# Binding beside an arginine on CinA

An arginine sits in a loop just past the end of a β-strand, offering a positive charge for salt bridges and a long stem for other side chains to lean against. It belongs to our target, damage-inducible protein CinA from Alphaproteobacteria, possibly a single domain of it.

The target sequence: MNFDKKTYTLASDIIKISSRIGHRIIVAESCTGGLISAALTEVSGAGKVIEGGFFVYSNEMKFKQLGISEDLYMEYGSVSKEMAYQMAHGALENSNANIALGVTGIAGPTGGTPEKPVGLVHICALQKNGDKFEMKYIFRGEDRSGIRMKTVGEALTILKQIIDKNQYA

Our starting 73-residue minibinder: MKSGKFEIEYHPEEHKLELFAVNPKGDEKEPILTIKDFSPEDKEQIFQWFKQELEEQGIDFTDEELREALDKQ

Structure prediction before any mutation:
């Protein structure tokens, strides 16, 4: 798998710094299909940092693997701020990670509505101490693969910012 | 952060437009929606998405304020 130079550099920095400070990372992915996990594990030495991941593509897998309530899905849908948070929270609760990402979105070309368009992506980063960071994106001008890869870039950018902050704490 | 106002930032080199919630004092801000890789044809749709987001966040605004802020970018 060939990630671009910026993506690889972000992943490499994340692995190096997290290894130095003893922090472990877990990722819960839906629309990205495991690409965030793949980008991180492309880096030599990732085994000291990457706790694992959840590829919860169907809603049932979100319920079964991450303990997310069906009521939450019925109220907010599978692509929402609340779902991204619950994905991160469930991943954290079912691991020994210090940091969890929850990532859900609409990669298209179908599945969008005016309120939740193709290109909508929610990312939540949740730390073991309860600190959370939430982002909402709408990617325009991208096909399915572009939306997925742009999401990888943003997810790694968020992780890098968190890890940078943590190393100076 | 409890918000009193909003701000919009345009970053042409990154092809992104960010909507921020701004605290009542005006010295802290937080991104709440980011649009990437848009074209001029997206302008009205972006207005509607930002309007929807501000309403969901409970941030007071008028359509004129939002339109003016977008036009300045």
């Amino acid at each position: 798998m060939n990630f671009d130079k910026k993506t690889y550099t972000l992943a490499s920095d994340i692995i190096k710094i997290s290894s130095r400070i003893g922090h472990r990372i877990i990722v819960a992915e839906s629309c990205t299909g495991g690409l965030i996990s793949a980008a991180l594990t492309e880096v030599s030495g990732a085994g000291k940092v990457i706790e694992g991941g959840f590829f919860v593509y169907s809603n049932e897998m979100k319920f079964k693997q991450l303990g997310i309530s069906e009521d939450l899905y019925m109220e907010y849908g599978s692509v929402s701020k609340e779902m991204a948070y619950q994905m991160a929270h469930g991943a954290l609760e079912n691991s020994n990670a210090n940091i969890a990402l929850g990532v859900t979105g609409i990669a298209g070309p179908t599945g969008g509505t005016p309120e939740k368009p193709v290109g909508l992506v929610h990312i939540c980063a949740l730390q073991k101490n309860g600190d959370k960071f939430e982002m909402k994106y709408i990617f325009r001008g991208e096909d399915r693969s572009g939306i997925r890869m742009k999401t990888v870039g943003e997810a790694l950018t968020i992780l890098k910012q968190i890890i940078d902050k943590n190393q100076y704490a | 952060m409890k918000s009193g106002k909003f701000e919009i930032e345009y970053h042409p080199e990154e092809h992104k437009l960010e909507l921020f919630a701004v605290n009542p004092k005006g010295d802290e801000k937080e991104p709440i929606l980011t649009i990437k890789d848009f074209s001029p044809e997206d302008k009205e749709q972006i207005f509607q998405w930002f309007k929807q987001e501000l309403e969901e966040q409970g941030i007071d605004f008028t359509d004129e304020e939002l339109r003016e802020a977008l036009d300045k970018q």

All structures here are computed, and each change in binding reflects how a structure prediction model rates that mutant's interface, with nothing measured.

The arginine is the target's Arg140. The binder's third strand pairs with the target strand leading up to it, while the binder's first helix reaches toward the target loop around Pro114. We compare each mutant with the parent, the best design so far. Substitutions are always in the binder, and residues numbered above 73 are always the target's.

## 1. Asp37Glu, Phe38Ile, Gln52Met, Glu53Gln

In the binder's loop, Asp37 pairs with target Lys150, close to the like-charged Glu142, and Phe38 leans on Arg140. In the helix, Gln52 touches Glu115 and Glu53 forms a salt bridge with Lys136.

This mutant is predicted to impair binding severely. Glu37 keeps its salt bridge and also meets Arg140, and Met52 still touches Glu115. But Ile38 loses contact, and Gln53 only hydrogen-bonds to Lys136. Either weakening might contribute.

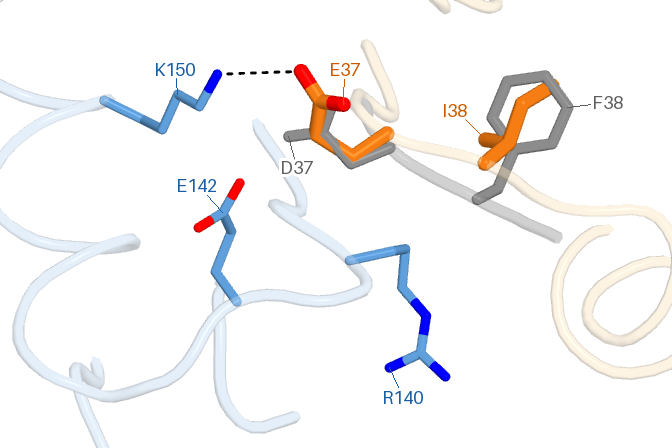
Asp37Glu and Phe38Ile near Arg140, Glu142 and Lys150, with old side chains gray, new ones orange and target residues blue. These views use one predicted model apiece and draw its polar contacts as dashes; the discussion ignores those that don't recur across predictions.

## 2. Glu53Tyr, Glu56Gln

Both helix glutamates face target Lys136, Glu53 forming the salt bridge and Glu56 just grazing it.

We see a large predicted loss. Tyr53 rests against the lysine, while Gln56 makes no lasting contact. Removing the negative charges beside this positive residue is the likely cost.

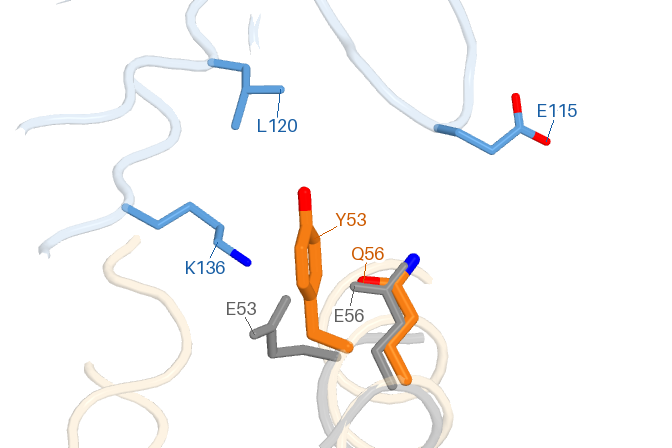
Glu53Tyr and Glu56Gln with the target's Glu115, Leu120 and Lys136.

## 3. Leu33Ile, Asp42Phe, Trp49Phe, Gln57Asp

Strand residue Leu33 covers target Lys136 and Ile138, and loop residue Asp42 pairs with Arg140. From the helix, Trp49 touches Pro117, Ile138 and Arg140 and hydrogen-bonds to the Pro114 backbone. Gln57 has no regular partner.

These substitutions are expected to reduce affinity sharply, and the binder can no longer be placed reliably. Phenylalanine has neither aspartate's charge nor tryptophan's ring NH, so several anchors may go at once.

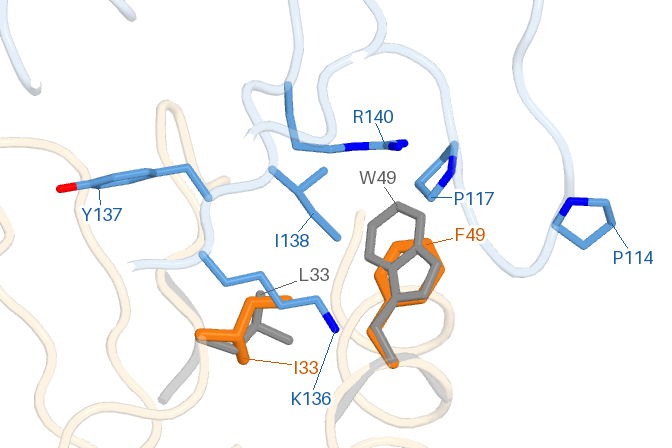
Trp49Phe and Leu33Ile amid the target's Pro114, Pro117, Lys136, Tyr137, Ile138 and Arg140.

## 4. Leu33Met, Ile35Thr, Phe38Val, Gln45His

Leu33 and Ile35 flank target Ile138 from the strand, Phe38 lies against Arg140, and helix residue Gln45 brushes Pro114.

The predicted loss is again large, and the binder's position is uncertain. Disturbing the nonpolar cover over Ile138 could be responsible, though we cannot separate the substitutions.

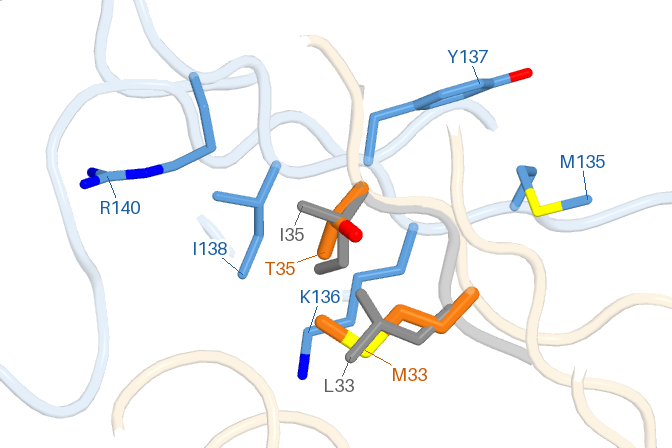
Leu33Met and Ile35Thr beside target residues Met135 to Ile138 and Arg140.

## 5. Ile35Leu, Asp37Asn

Ile35 contacts target Ile138, and Asp37 lies between opposite charges, attracted to Lys150 and close to Glu142.

The pair is predicted to impair binding greatly. Leu35 still meets Ile138, and Asn37 hydrogen-bonds to Glu142 and the Arg140 backbone. However, the Lys150 salt bridge disappears and binder Phe38 leaves Arg140. The new hydrogen bonds apparently do not compensate.

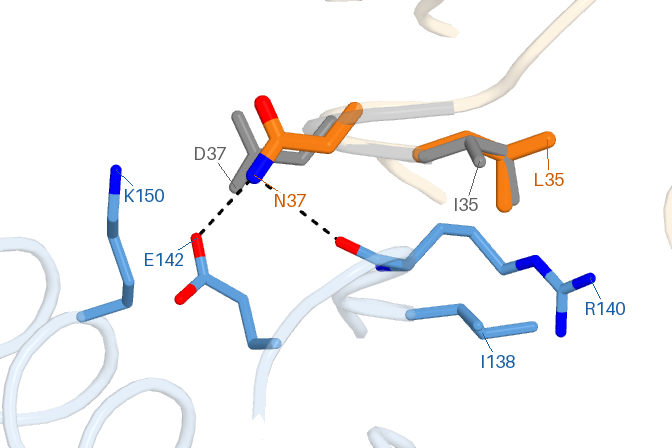
Asp37Asn and Ile35Leu with the target's Ile138, Arg140, Glu142 and Lys150.

## 6. Ile35Leu, Asp37Tyr

We change the same residues, Ile35 on target Ile138 and Asp37 beside Lys150, this time introducing an aromatic ring.

Affinity is expected to fall steeply. Tyr37 lies against Phe139 and Lys150, and binder Glu56 gains a salt bridge with Lys136, but Trp49 loses its hydrogen bond to Pro114. This mutant and the previous one both lack the charge at 37, yet they also share Leu35, so either could be the cause.

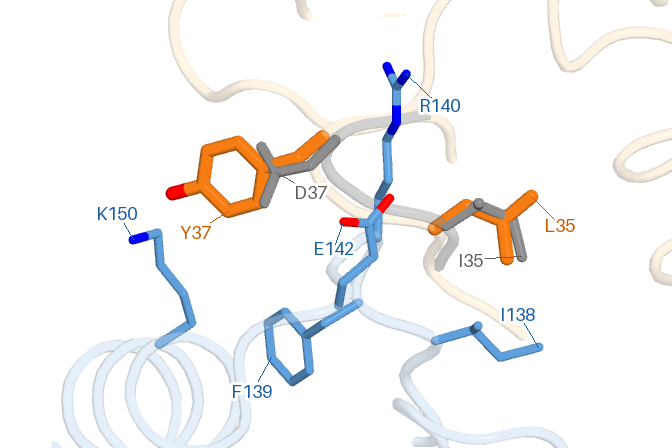
Asp37Tyr and Ile35Leu with the target's Ile138, Phe139, Arg140, Glu142 and Lys150.

## 7. Leu33Gly, Asp42Glu, Gln45Asp, Trp49Phe

Leu33 and Trp49 both touch target Ile138, Asp42 pairs with Arg140, and Gln45 skims Pro114.

The result is a large predicted loss, with no dependable binding arrangement. Glycine removes a side chain and phenylalanine shrinks another, plausibly leaving Ile138 poorly covered.

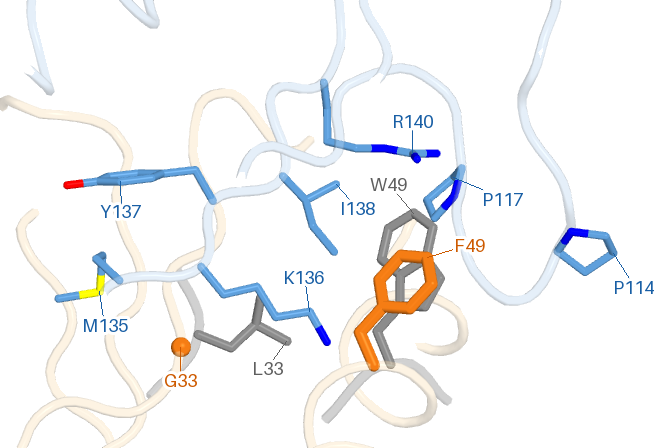
Trp49Phe and Leu33Gly near the target's Pro114, Pro117, Met135 to Ile138 and Arg140.

## 8. Lys36Val, Asp42Glu

Strand residue Lys36 makes backbone hydrogen bonds with target Ile138 and Arg140, rests on Phe139 and forms a salt bridge with Glu154. Asp42 pairs with Arg140.

This mutant is predicted to improve binding and becomes the parent. Val36 keeps the backbone bonds and the Phe139 contact, Glu42 keeps its salt bridge, and binder Lys16, on the second strand, takes over Glu154. Valine favors β-strands, so it may steady the pairing while giving Phe139 a nonpolar neighbor.

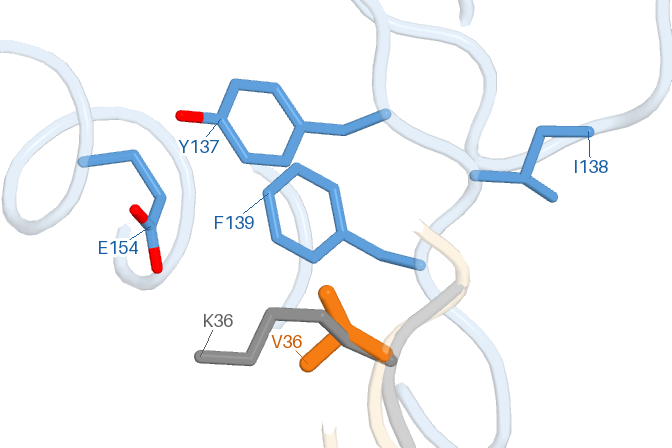
Lys36Val beside the target's Tyr137, Ile138, Phe139 and Glu154.

## 9. Thr34Ile, Ile35Val, Phe38Pro, Gln52Met

Thr34 touches target Tyr137 and pairs through its backbone with Lys136 and Ile138. Ile35 meets Ile138, Phe38 meets Arg140, and Gln52 in this parent hydrogen-bonds to the Glu115 backbone.

Together these are expected to enhance affinity, and we carry all four forward. Ile34 keeps the pairing and adds Met135, Val35 contacts Arg140, Pro38 only grazes that arginine, and Met52 touches Glu115 without the hydrogen bond. Broader nonpolar contact or a stiffer loop might help, but neither is isolated.

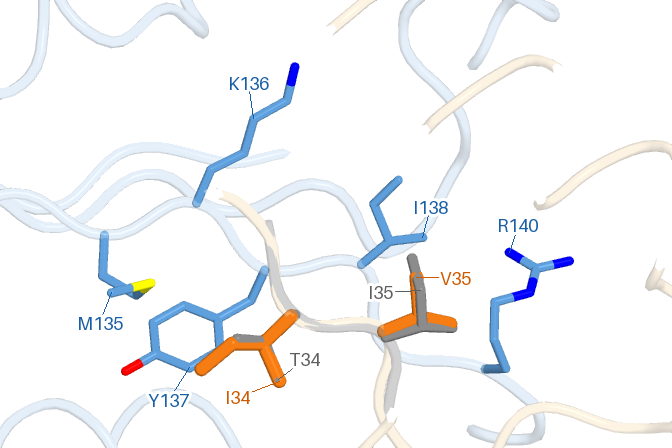
Thr34Ile and Ile35Val along target residues Met135 to Ile138 and Arg140.

## 10. Asp27Asn, Glu42Asp

Loop residue Asp27 makes no sustained target contact, while Glu42 pairs with Arg140.

Predicted binding is essentially unchanged, so the parent stays. Asn27 remains uninvolved and Asp42 keeps the salt bridge. Either acid seems to serve, which points to Val36 as the source of mutant 8's predicted gain.

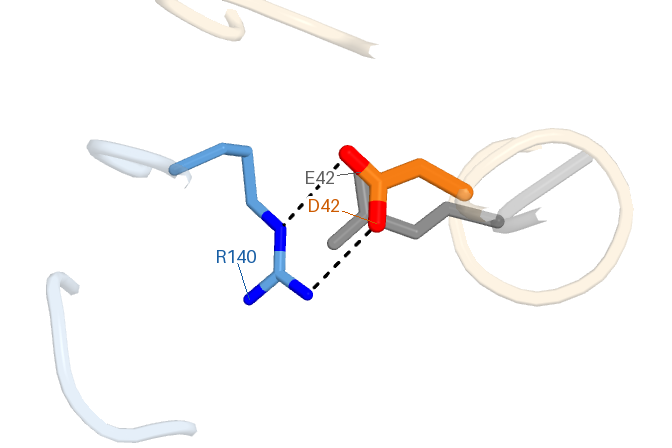
Glu42Asp next to the target's Arg140.

## 11. Glu7Ala, Glu42Asp

Glu7, on the first strand, has no target partner, and we again shorten the acid facing Arg140.

Affinity is expected to hold level. Ala7 makes no contact either, and Asp42 still reaches the arginine, probably explaining the indifference.

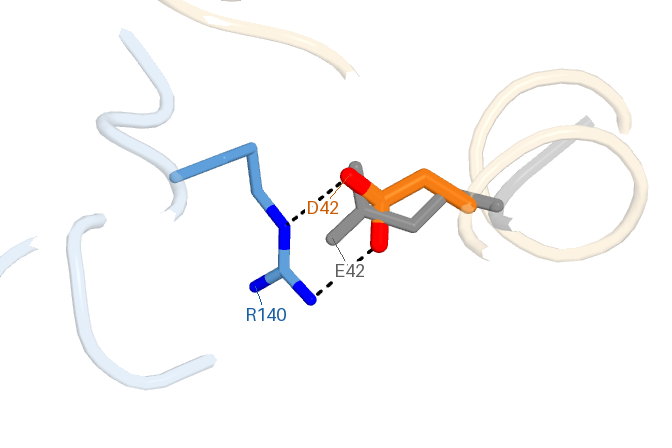
Glu42Asp facing the target's Arg140.

## 12. Ile34Thr, Glu42Asp, Gln45Asp, Met52Gln

Ile34 spans target Met135 and Tyr137, Glu42 holds Arg140, Gln45 brushes Pro114, and Met52 touches Glu115.

No appreciable change in binding is predicted, and we keep the parent. Thr34 gives up Met135, Asp45 loses contact, and Gln52 regains its hydrogen bond to Glu115. Unless these effects cancel, mutant 9 owes more to Val35 or Pro38 than to Ile34 or Met52.

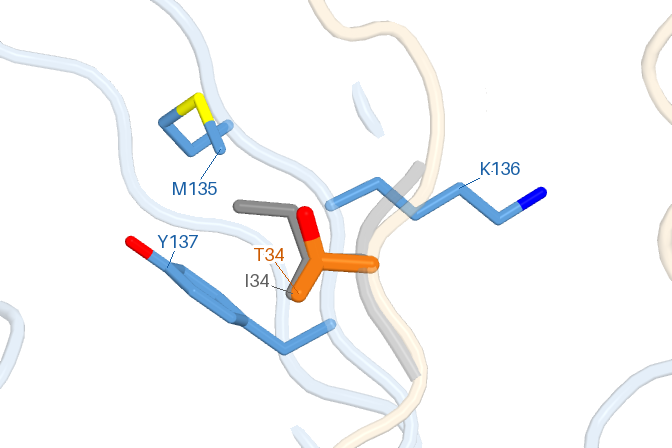
Ile34Thr beside the target's Met135, Lys136 and Tyr137.

## 13. Pro24Glu, Glu42Asp

Pro24 sits in a loop without lasting target contact, and Glu42 is paired with Arg140.

This mutant's predicted binding is on a par with the parent's. Glu24 finds no partner and Asp42 preserves the salt bridge, so the interface seems undisturbed.

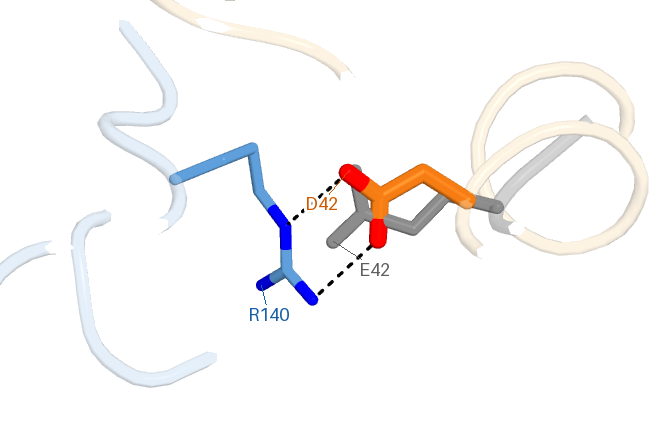
Glu42Asp alongside the target's Arg140.

## 14. Pro31Ser, Leu33Val, Glu42Asp, Glu53Arg

On the strand, Pro31 rests against target Met135 and Leu33 against Lys136 and Ile138. Glu42 and Glu53 pair with Arg140 and Lys136, respectively.

A large predicted loss follows, and the model cannot settle on a complex. Arg53 would put a positive charge beside Lys136, and the smaller Val33 could loosen the fit. Asp42, already tolerated, is an unlikely cause.

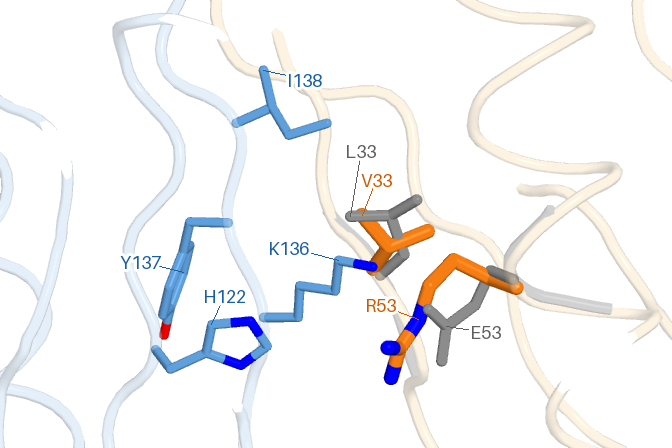
Leu33Val and Glu53Arg, laid onto the parent's pose, with the target's His122, Lys136, Tyr137 and Ile138.

## 15. Ile34Thr, Val36Lys, Glu42Asp, Gln57His

Ile34 touches target Met135 and Tyr137, Val36 touches Phe139, Glu42 pairs with Arg140, and Gln57 in this parent grazes Lys81.

The combination is predicted to impair binding. Lys36 regains Glu154 as binder Lys16 loses it, Thr34 drops Met135, and His57 makes no steady contact. Since Thr34 and Asp42 are tolerated in mutant 12, losing Val36 is the likeliest explanation, though His57 may contribute.

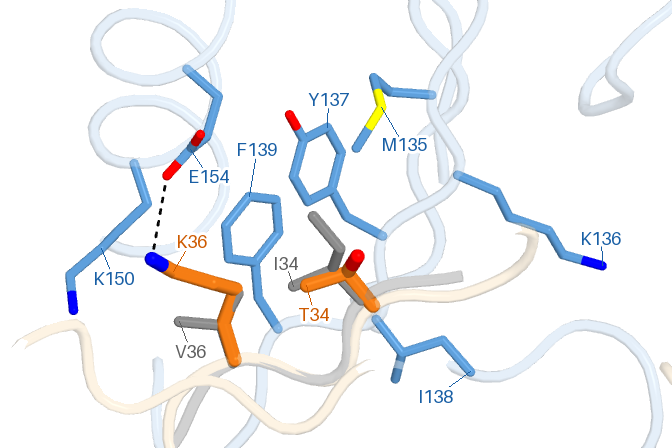
Val36Lys and Ile34Thr with the target's Met135 to Phe139, Lys150 and Glu154.

## 16. Val35Ser, Glu42Gly

Both residues touch target Arg140, Val35 through nonpolar contact and Glu42 also through its charge.

We expect a sharp reduction in affinity. Ser35 and Gly42 hardly reach the arginine. Binder Asp37 and Gln45 now contact it, but Asp37 loses Lys150 and Trp49 loses its Pro114 hydrogen bond. Stripping away Arg140's partners seems to unsettle the neighboring contacts too.

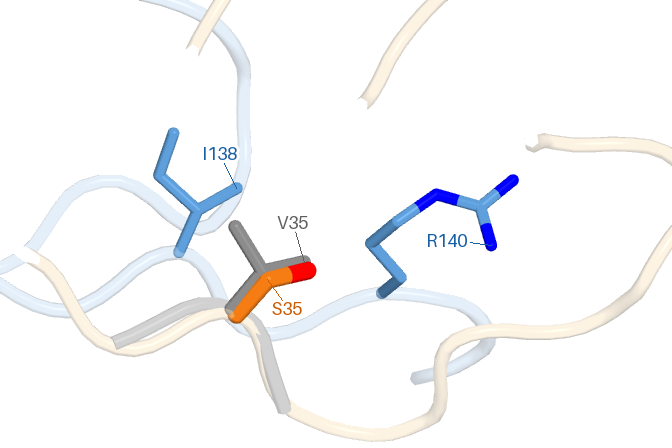
Val35Ser near the target's Ile138 and Arg140.

## 17. Leu33Lys, Ile34Val, Asp37Glu, Glu53Gln

Leu33 covers target Lys136 and Ile138, Ile34 lies over Met135 and Tyr137, and Asp37 and Glu53 pair with Lys150 and Lys136.

These substitutions are predicted to impair binding severely, leaving no trustworthy placement. Lys33 would bring positive charge toward Lys136 just as Gln53 withdraws its negative partner, a plausible source of repulsion.

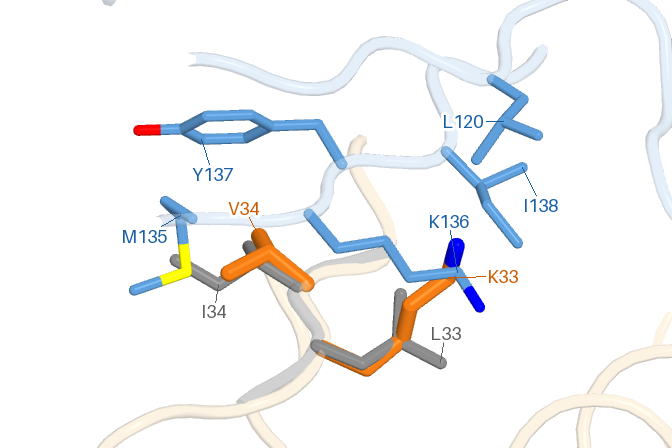
Ile34Val and Leu33Lys, laid onto the parent's pose, with the target's Leu120 and Met135 to Ile138.

## What this target wants

The best design is mutant 9, carrying Thr34Ile, Ile35Val, Lys36Val, Phe38Pro, Asp42Glu and Gln52Met. It has a confidently modelled interface and is predicted to improve binding over the start.

Its sequence: MKSGKFEIEYHPEEHKLELFAVNPKGDEKEPILIVVDPSPEEKEQIFQWFKMELEEQGIDFTDEELREALDKQ

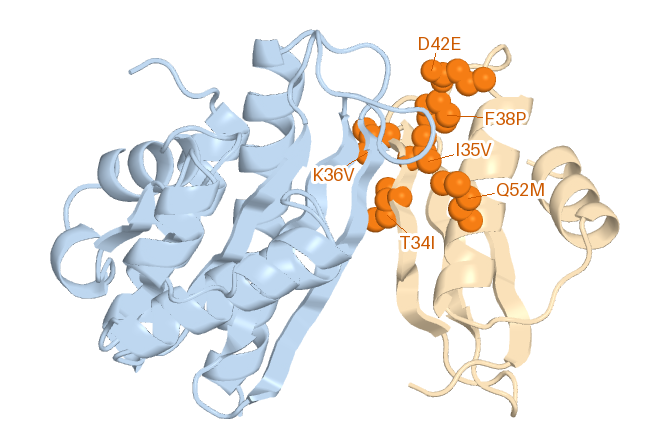
The final complex, with the target pale blue, the binder pale orange and side chains differing from the start as orange spheres.

The predictions favor a binder strand paired through positions 34 and 36 with the target's Lys136, Ile138 and Arg140. Valine at 36 suits Phe139, with binder Lys16 serving Glu154. Position 34 takes isoleucine or threonine, and valine at 35 with proline at 38 fits beside Arg140.

They also favor keeping Leu33 and Trp49 over the target's Ile138. Every mutant altering either loses its reliable placement, although those substitutions always come with others.

Around this core, the predictions favor acids facing the target's positive charges: aspartate or glutamate at 42 for Arg140, aspartate at 37 for Lys150, and glutamate at 53 for Lys136. Binder positions 7, 24 and 27 appear tolerant. What they advise against is removing those acids, bringing positive charge toward Lys136, or thinning the nonpolar contacts around Ile138 and Arg140.